Design review of a minibinder against a CBS domain-containing protein

The target is a CBS domain-containing protein from Pseudomonadota.

Target sequence: MTTRLKDFATSVVVVVVPETTAYAAAQLMRRHHVGALVVVDNEQKSRPMGVLTDRDLVLALMAEGLDPEVFTAGDIMSVEPVLAHPEMDAMEAVQLMRLHRLRRLVIVDEAGRLTGIVTMEDMLELLNRELAALTTAVVGARDREFEQRA

Starting binder sequence: MTIDELWDELEERMKKYGFDPKNFSGIYQNDENGIEVIIYYYPNEDAELFYEEYEDDDYKYIFKSEKVYDEDGDFDGWEFSAKRIKKEEEEQ

Predicted structure:
């Protein structure tokens, strides 16, 4: 059975432009309960340019004592995000995350336009649902056996 | 209207109503019901609200502004949105 990213990945993406201040980016992360933002091209906002994480803000900004109202998403972001596509198999995406040491992949269509984001948490939730379904089937089979013998 | 045009149209309406769209931050949302782009802007709490609808052959478009309030009921900024909806998912 093949689960594709489009079947479970988040189609709601919090985006910023390179000019967005680190302060505004942090506020968006808090407001929307996300640990990462996709930085999109200011002239073509469907085009992802980078990823900015809460860890980036801590390490690049706070640890360096830099002013979050002066420094921007463009100054801090990880450029050239590793891309996935909606039809990509979930386990292929896990391998891509492992290979590149990433907790997130940006999802784009064939034209390179942003369509979503997938996280390691999304992958864990998917696997957890599959495990729970299997556990329920095992317990149900055992319970049916007891009922038949009783 | 393309996704990039939707962003442009929303920013033009923000300018029309006195908001500078530079240095803003936003949300891109794409689901089976349509595409929505949202811009958050703080702190200009006295600006005029707007709501505009537009249609072409394939889509309906909604452009609007709303005030956002926090859990204590205090003003927490503006939400500007542009939504593109496929007409085949109509409601009466």
């Amino acid at each position: 059975m093949t689960t594709r990213l489009k079947d479970f990945a988040t189609s709601v993406v919090v985006v910023v432009v390179p000019e967005t201040t680190a302060y505004a980016a942090a506020q968006l992360m808090r407001r929307h309960h996300v640990g990462a933002l996709v930085v999109v091209d200011n002239e073509q906002k469907s085009r992802p340019m980078g990823v900015l994480t809460d860890r980036d803000l801590v390490l690049a900004l706070m640890a360096e004592g830099l002013d979050p109202e002066v420094f921007t998403a463009g100054d801090i972001m990880s450029v050239e995000p590793v891309l996935a596509h909606p039809e990509m198999d979930a386990m292929e995406a896990v391998q891509l995350m492992r290979l590149h040491r990433l907790r997130r992949l940006v999802i784009v269509d064939e034209a390179g336009r942003l369509t979503g984001i997938v996280t390691m948490e999304d992958m864990l939730e998917l696997l957890n649902r599959e495990l729970a379904a299997l556990t329920t089937a095992v317990v149900g089979a055992r319970d049916r056996e007891f009922e038949q013998r009783a | 209207m393309t996704i990039d045009e939707l962003w442009d149209e929303l920013e033009e309406r923000m300018k029309k109503y006195g908001f500078d769209p530079k240095n803003f931050s936003g949300i891109y949302q794409n689901d089976e019901n349509g595409i929505e782009v949202i811009i958050y802007y703080y702190p200009n709490e006295d600006a005029e609200l707007f709501y505009e609808e537009y249609e072409d052959d394939d889509y309906k478009y909604i452009f609007k502004s709303e005030k956002v309030y926090d859990e204590d009921g205090d003003f927490d900024g503006w939400e500007f949105s542009a939504k593109r909806i496929k007409k085949e998912e109509e409601e009466q």

All structures and binding outcomes here are computed by a model, and none is measured.

1. Our model suggests that Glu11Trp, in the binder's first helix, hinders recognition of the target. Glu11 forms a salt bridge with target Lys45, whereas the mutant cannot be placed reliably. Losing the charge pair is a plausible cause, though the bulk of the indole may also matter. The starting design remains the template, the best design so far and the basis for the next mutant.

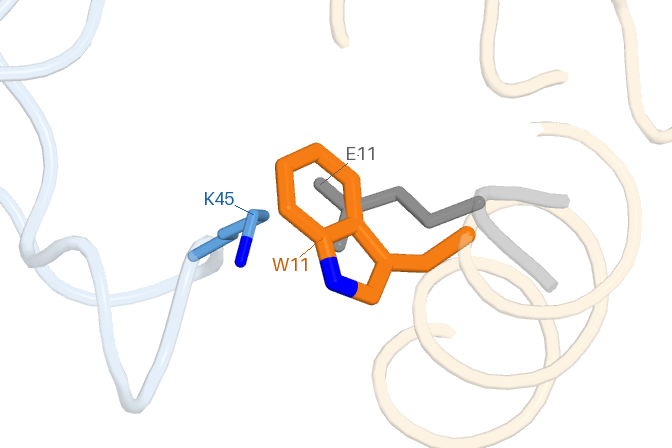
Glu11Trp beside target Lys45, with the old side chain in gray, the new one in orange and the target in blue. Throughout, dashed lines are the polar contacts of just the one model drawn; a bond that most other predictions lack is treated as absent in the text.

2. Summed up in a word, the prediction for Gly26His with Asp31Ser, both in the binder's first strand, is neutral. Gly26 makes a backbone-to-backbone hydrogen bond with target Val15, while His26 only grazes target Val14, Val15 and Leu28. Binder position 31 brushes target Ser11 either way. New packing of binder Val68 against target Arg31 may offset the lost bond. Neither substitution is kept.

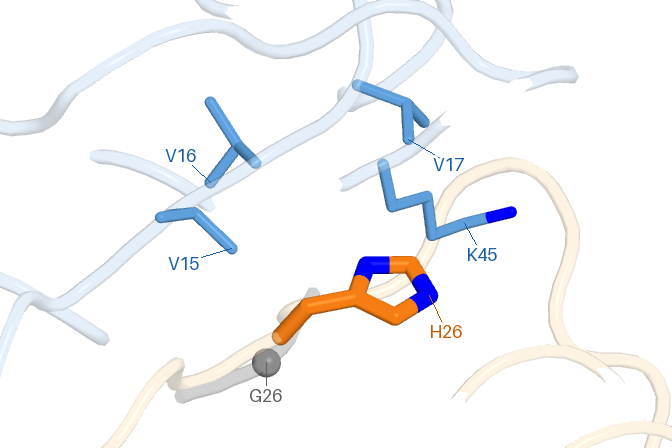
Gly26His with target Val15, Val16, Val17 and Lys45.

3. Tyr42Phe, in a binder loop, is predicted to leave binding essentially unchanged. The tyrosine has no consistent partner on the target, and without its hydroxyl the ring rests against target Gln27. That contact apparently adds little, and the template keeps Tyr42.

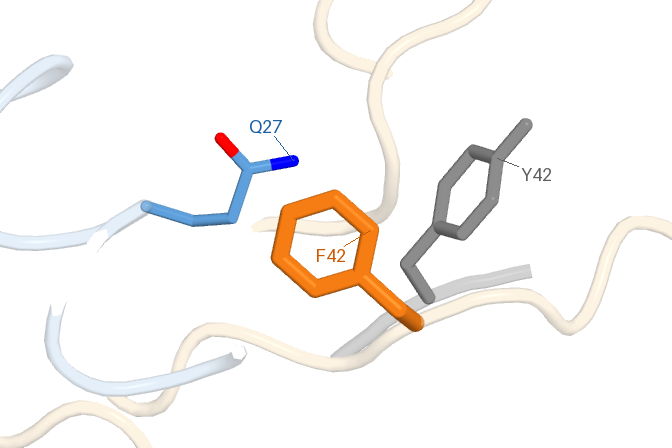
Tyr42Phe with target Gln27.

4. Trp7Tyr, applied to the first helix, yields a binder modelled as roughly equivalent to the template. Trp7 lies against target Val15 and Lys45, and tyrosine retains only the lysine contact. A smaller aromatic ring seems sufficient, perhaps because it can still cover the hydrocarbon part of the lysine side chain. The substitution is not adopted.

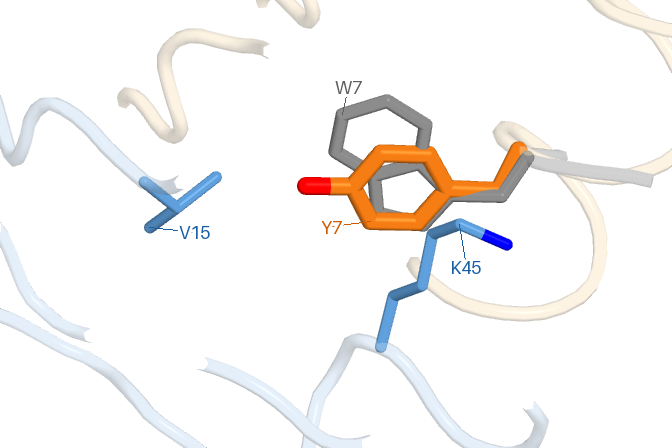
Trp7Tyr with target Val15 and Lys45.

5. If Asp76Glu is made in the binder's fifth strand, the mutant is expected to match the template. Both acids form a salt bridge with target Arg31, which suggests that the long, flexible arginine accommodates an extra methylene with little gain or cost. Asp76 stays.

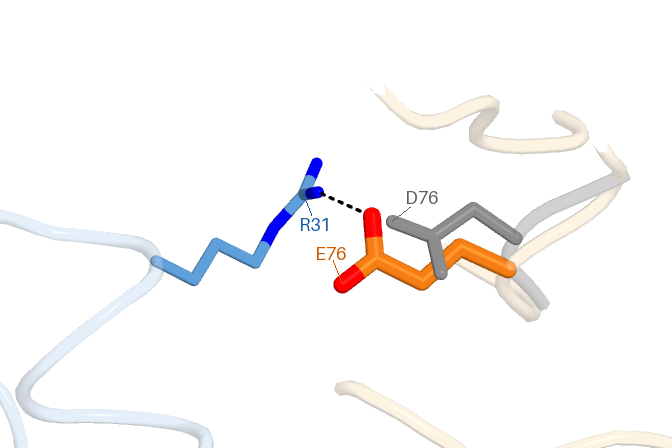
Asp76Glu with target Arg31.

6. The model suggests that Phe24His, in the loop before the binder's first strand, enhances recognition of the target. Phe24 leans on target Lys45 and hydrogen-bonds through its backbone to target Thr20, while His24 merely skims Thr20. These local changes do not explain the gain. Elsewhere, binder Tyr42 acquires a hydrogen bond to target Arg31, so a shift in how the binder sits may contribute. His24 enters the template.

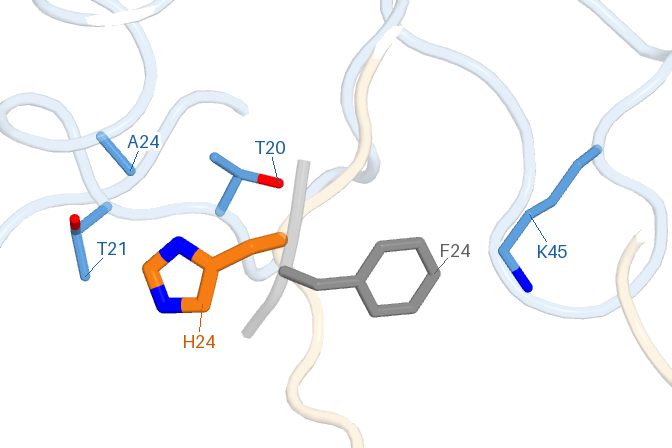
Phe24His with target Thr20, Thr21, Ala24 and Lys45.

7. For Asn30Gln, in the binder's first strand, the computed verdict in a word is worse. Asn30 has only glancing contact with target Ser11, and the longer glutamine reaches a hydrogen bond with the backbone of target Leu114. Binder Lys22 also gains a salt bridge with target Glu43. However, binder Asp4 loses its hydrogen bonds to the backbone of target Lys45 and Ser46, and binder Trp7 leaves target Val15. The new bonds appear to be a poor trade for the helix's grip, and Asn30 is retained.

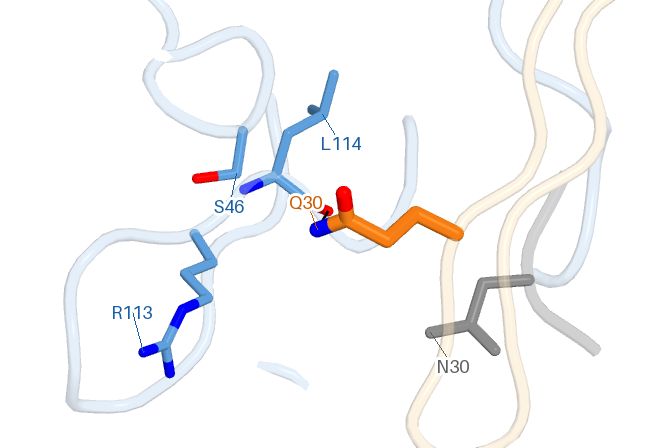
Asn30Gln with target Ser46, Arg113 and Leu114.

8. Glu11Asp in the first helix, together with Ile27His in the first strand, is predicted to weaken binding. In the template, Glu11 pairs with target Lys45 and Ile27 sits against target Val14 and His32. The mutant has no dependable bound arrangement. Aspartate may be too short to reach the lysine, or histidine may fit poorly in place of isoleucine, but the effects cannot be separated. Both substitutions are dropped.

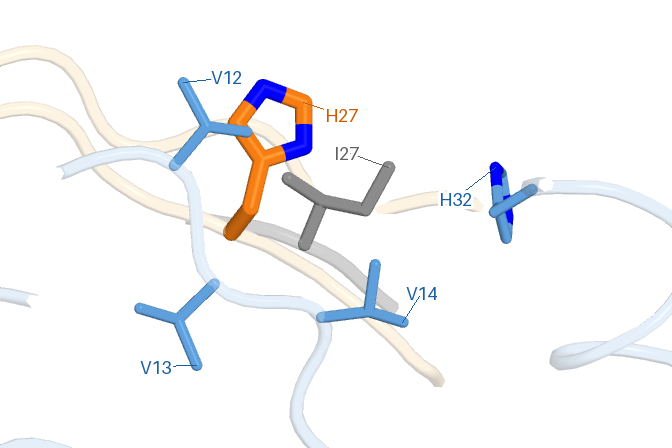
Ile27His with target Val12, Val13, Val14 and His32.

9. Gly26Val and Asp31Thr, applied to the first strand, yield a looser binder in the model. Val26 preserves the backbone hydrogen bond with target Val15 and adds packing against it, while Thr31, like the aspartate, hardly meets target Ser11. Farther away, binder Asp76 loses a backbone hydrogen bond to target Arg31. A changed fit across the sheet could be responsible, but the local contacts offer no explanation, and neither substitution can be blamed alone. The template stands.

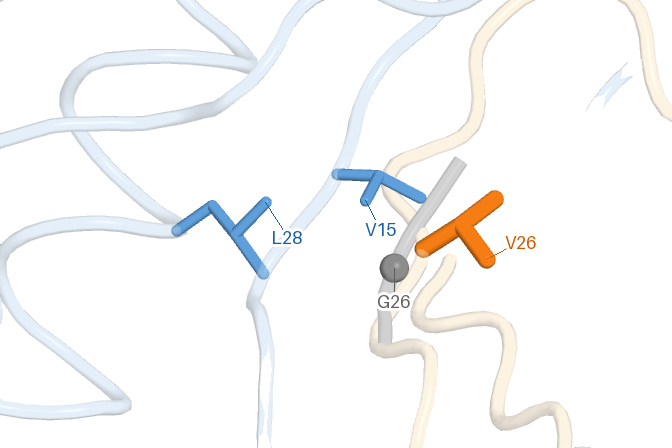
Gly26Val with target Val15 and Leu28.

10. If Asp4Glu in the first helix and Ile27Gly in the first strand go ahead, the template is expected to remain the better binder. Glu4 keeps the aspartate's hydrogen bonds to target Lys45 and Ser46 and its packing against target Gln44, though it no longer packs against Ser46. Gly27 gives up the isoleucine's contacts with target Val14 and His32 and only grazes target Val15. Glycine's flexibility may destabilize the strand, although the longer acid could share the cost. Neither is carried forward.

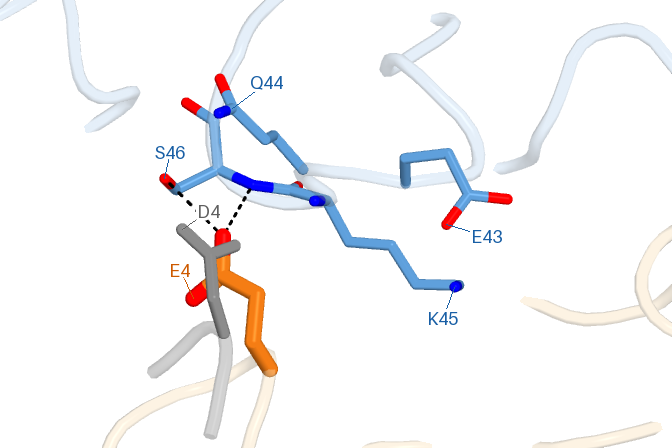
Asp4Glu with target Glu43, Gln44, Lys45 and Ser46.

11. Our model suggests that Asn23Gln, in the loop before the binder's first strand, has no appreciable effect on recognition. Asn23 lightly touches target Glu19 and Thr20, and Gln23 finds no lasting partner. Exchanging one loosely engaged amide for another seems to matter little, so the template is unchanged.

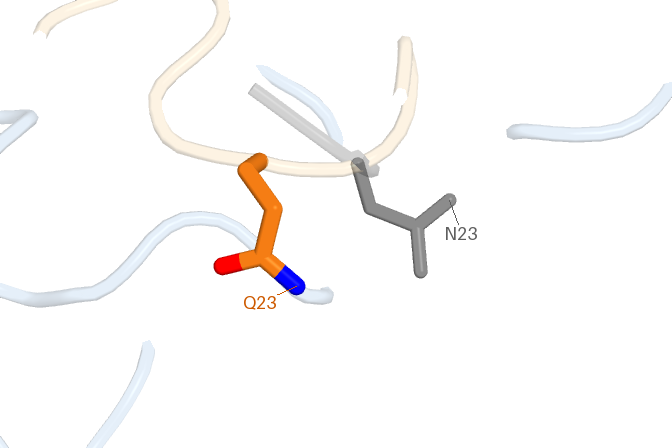
Asn23Gln, with the old binder laid onto the new pose and no target residue near enough to draw.

12. Put briefly, the prediction for Trp7Glu in the first helix with Gln29Ser in the first strand is far worse. The template's Trp7 covers target Val15 and Lys45, and its Gln29 rests on target Val12. The model cannot settle on a placement for the mutant. Glutamate could in principle pair with the lysine, but it probably cannot replace a broad aromatic surface, and shortening residue 29 may remove further packing. The pair is discarded.

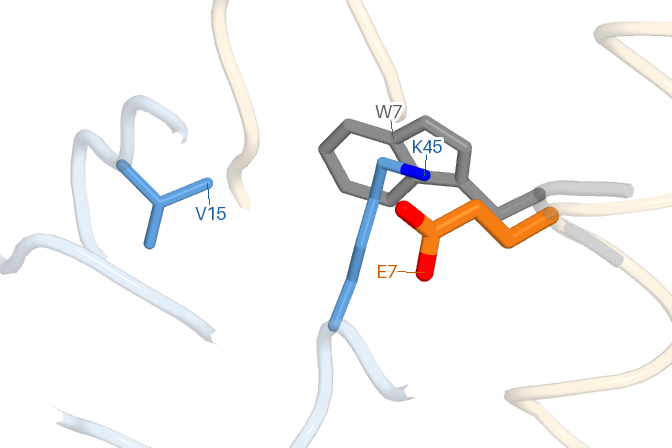
Trp7Glu, with the mutant laid onto the earlier design's pose beside target Val15 and Lys45.

13. Tyr28Leu in the first strand, combined with Gly77Met in the fifth, is predicted to strengthen binding greatly. Binder Leu28 keeps the backbone pairing with target Val13 and the packing against target Val15, but sheds the tyrosine's packing and hydrogen bond with target Leu114. Met77 lies against target Arg31, where glycine made no stable contact. Binder Thr2 now packs against target Arg113, binder Asp4 forms a salt bridge with that arginine, and binder Asn30 bonds to the backbone of target Leu114. In exchange, hydrogen bonds disappear between binder Asp4 and target Lys45, and from binder Tyr42 and Asp76 to target Arg31. The smaller leucine may let the binder settle differently while methionine adds nonpolar contact, though their shares are unknown. Both join the template.

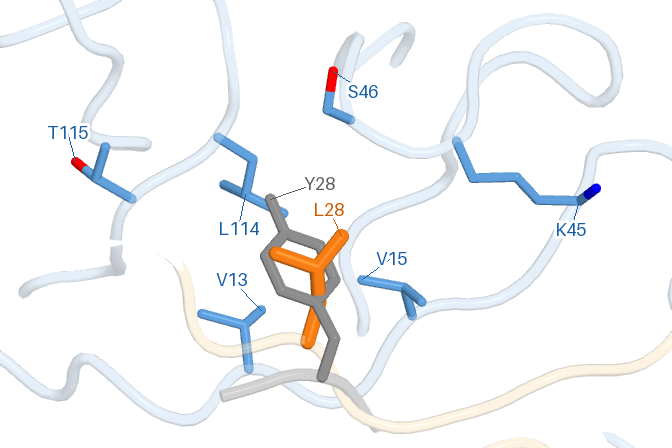
Tyr28Leu with target Val13, Val15, Lys45, Ser46, Leu114 and Thr115.

14. Trp7Phe and Ile27Ser, applied to the first helix and first strand, yield a binder predicted to be tighter. Phe7 holds on to target Lys45 but lacks the tryptophan's contact with target Val15. Ile27 in this template meets target Val12 and His32, whereas Ser27 just skirts the target strand from Val12 to Val15. Binder Asn30 gains packing against target Thr115. With less contact at both substituted sites, the improvement has no clear local explanation. Both substitutions are carried forward.

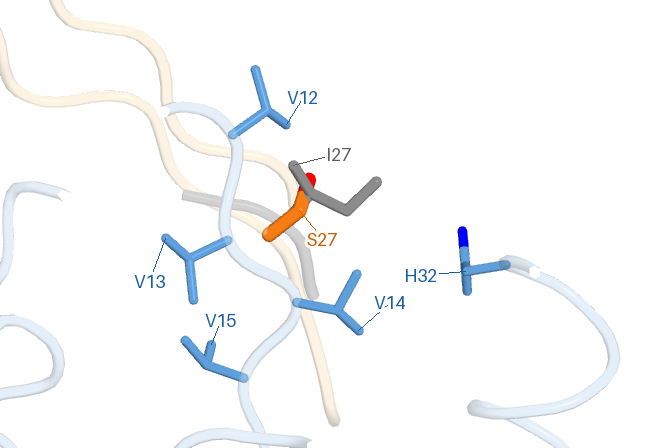
Ile27Ser with target Val12, Val13, Val14, Val15 and His32.

15. If Asn23Phe is made in the binder's loop, the template is expected to be outperformed. Asn23 by now rests against target Glu19 and hydrogen-bonds to target Asn42. Phenylalanine instead nestles against target Val15, Val17 and Lys45, and burying this largely nonpolar surface probably outweighs the lost polar contacts. Binder Asp4 trades a hydrogen bond with target Gln44 for one to the backbone of target Lys45, and binder His24 gains a backbone hydrogen bond to target Thr20. This mutant becomes the template.

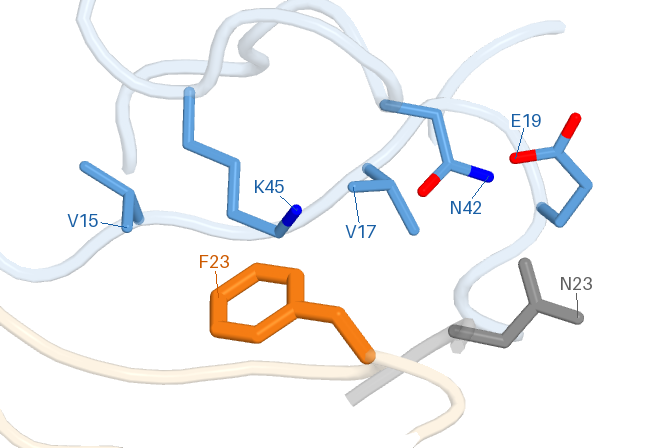
Asn23Phe with target Val15, Val17, Glu19, Asn42 and Lys45.

16. In a word, the modelled result of Phe23Pro, at the same loop position, is worse. Proline contacts target Glu19 in place of target Val15, Val17 and Lys45. Binder His24 picks up packing against target Lys45 but loses its backbone bond to target Thr20, and binder Ser25 meets target Val16. These additions apparently fail to replace the aromatic ring, and proline may also constrain the loop. Phe23 is kept.

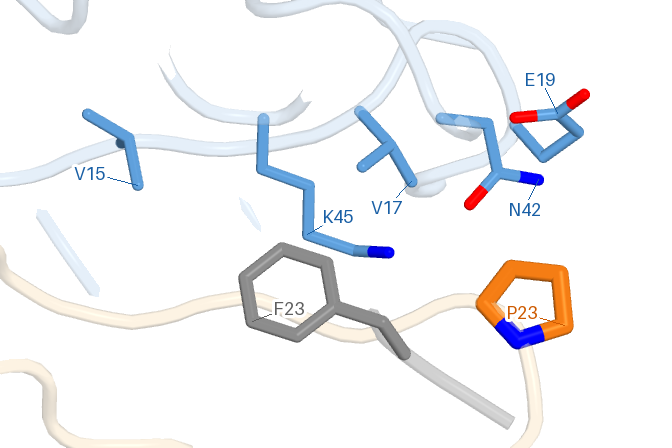
Phe23Pro with target Val15, Val17, Glu19, Asn42 and Lys45.

The best design overall is mutant 15, which carries Trp7Phe, Asn23Phe, Phe24His, Ile27Ser, Tyr28Leu and Gly77Met. It is predicted to bind far better than the starting design, and its interface is modelled with confidence.

Final binder sequence: MTIDELFDELEERMKKYGFDPKFHSGSLQNDENGIEVIIYYYPNEDAELFYEEYEDDDYKYIFKSEKVYDEDGDFDMWEFSAKRIKKEEEEQ

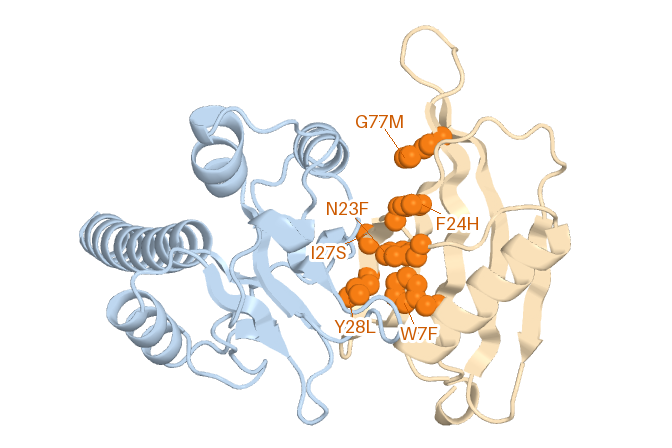
The whole final complex, with the target in pale blue, the binder in pale orange and the side chains that differ from the start as orange spheres.

The predictions favor a binder that pairs a strand with the target's valine-rich strand and covers the nonpolar surface beside it. Binder Gly26 and Leu28 bond through their backbones to target Val15 and Val13, respectively. Leucine at binder position 28 packs against target Val15 and Leu114, and phenylalanine at 23 covers target Val15, Val17 and Lys45. That phenylalanine and histidine at 24 are the gains traceable to single substitutions. Binder Ser25, Gln29 and Asn30 extend the contact to target Leu28, Val12 and Leu114, respectively, while position 27 need not be hydrophobic.

Around this core, the model favors meeting the target's basic residues with both an acid and a packing side chain. Target Lys45 takes binder Glu11 and an aromatic ring at position 7, while binder Asp4 bonds to the backbone of that target loop. Target Arg31 accepts either acid at binder position 76, with binder Met77 and Tyr42 alongside. Binder Glu32 pairs with target Lys6, and binder Tyr40 rests on target Leu28 and His32.

The predictions argue against tryptophan at binder position 11, proline at 23 and glutamine at 30. Glu7 with Ser29, Asp11 with His27, Val26 with Thr31, and Glu4 with Gly27 are also disfavored in the binder, though the evidence covers them only as pairs. A new contact is best judged alongside whatever it displaces elsewhere in the interface.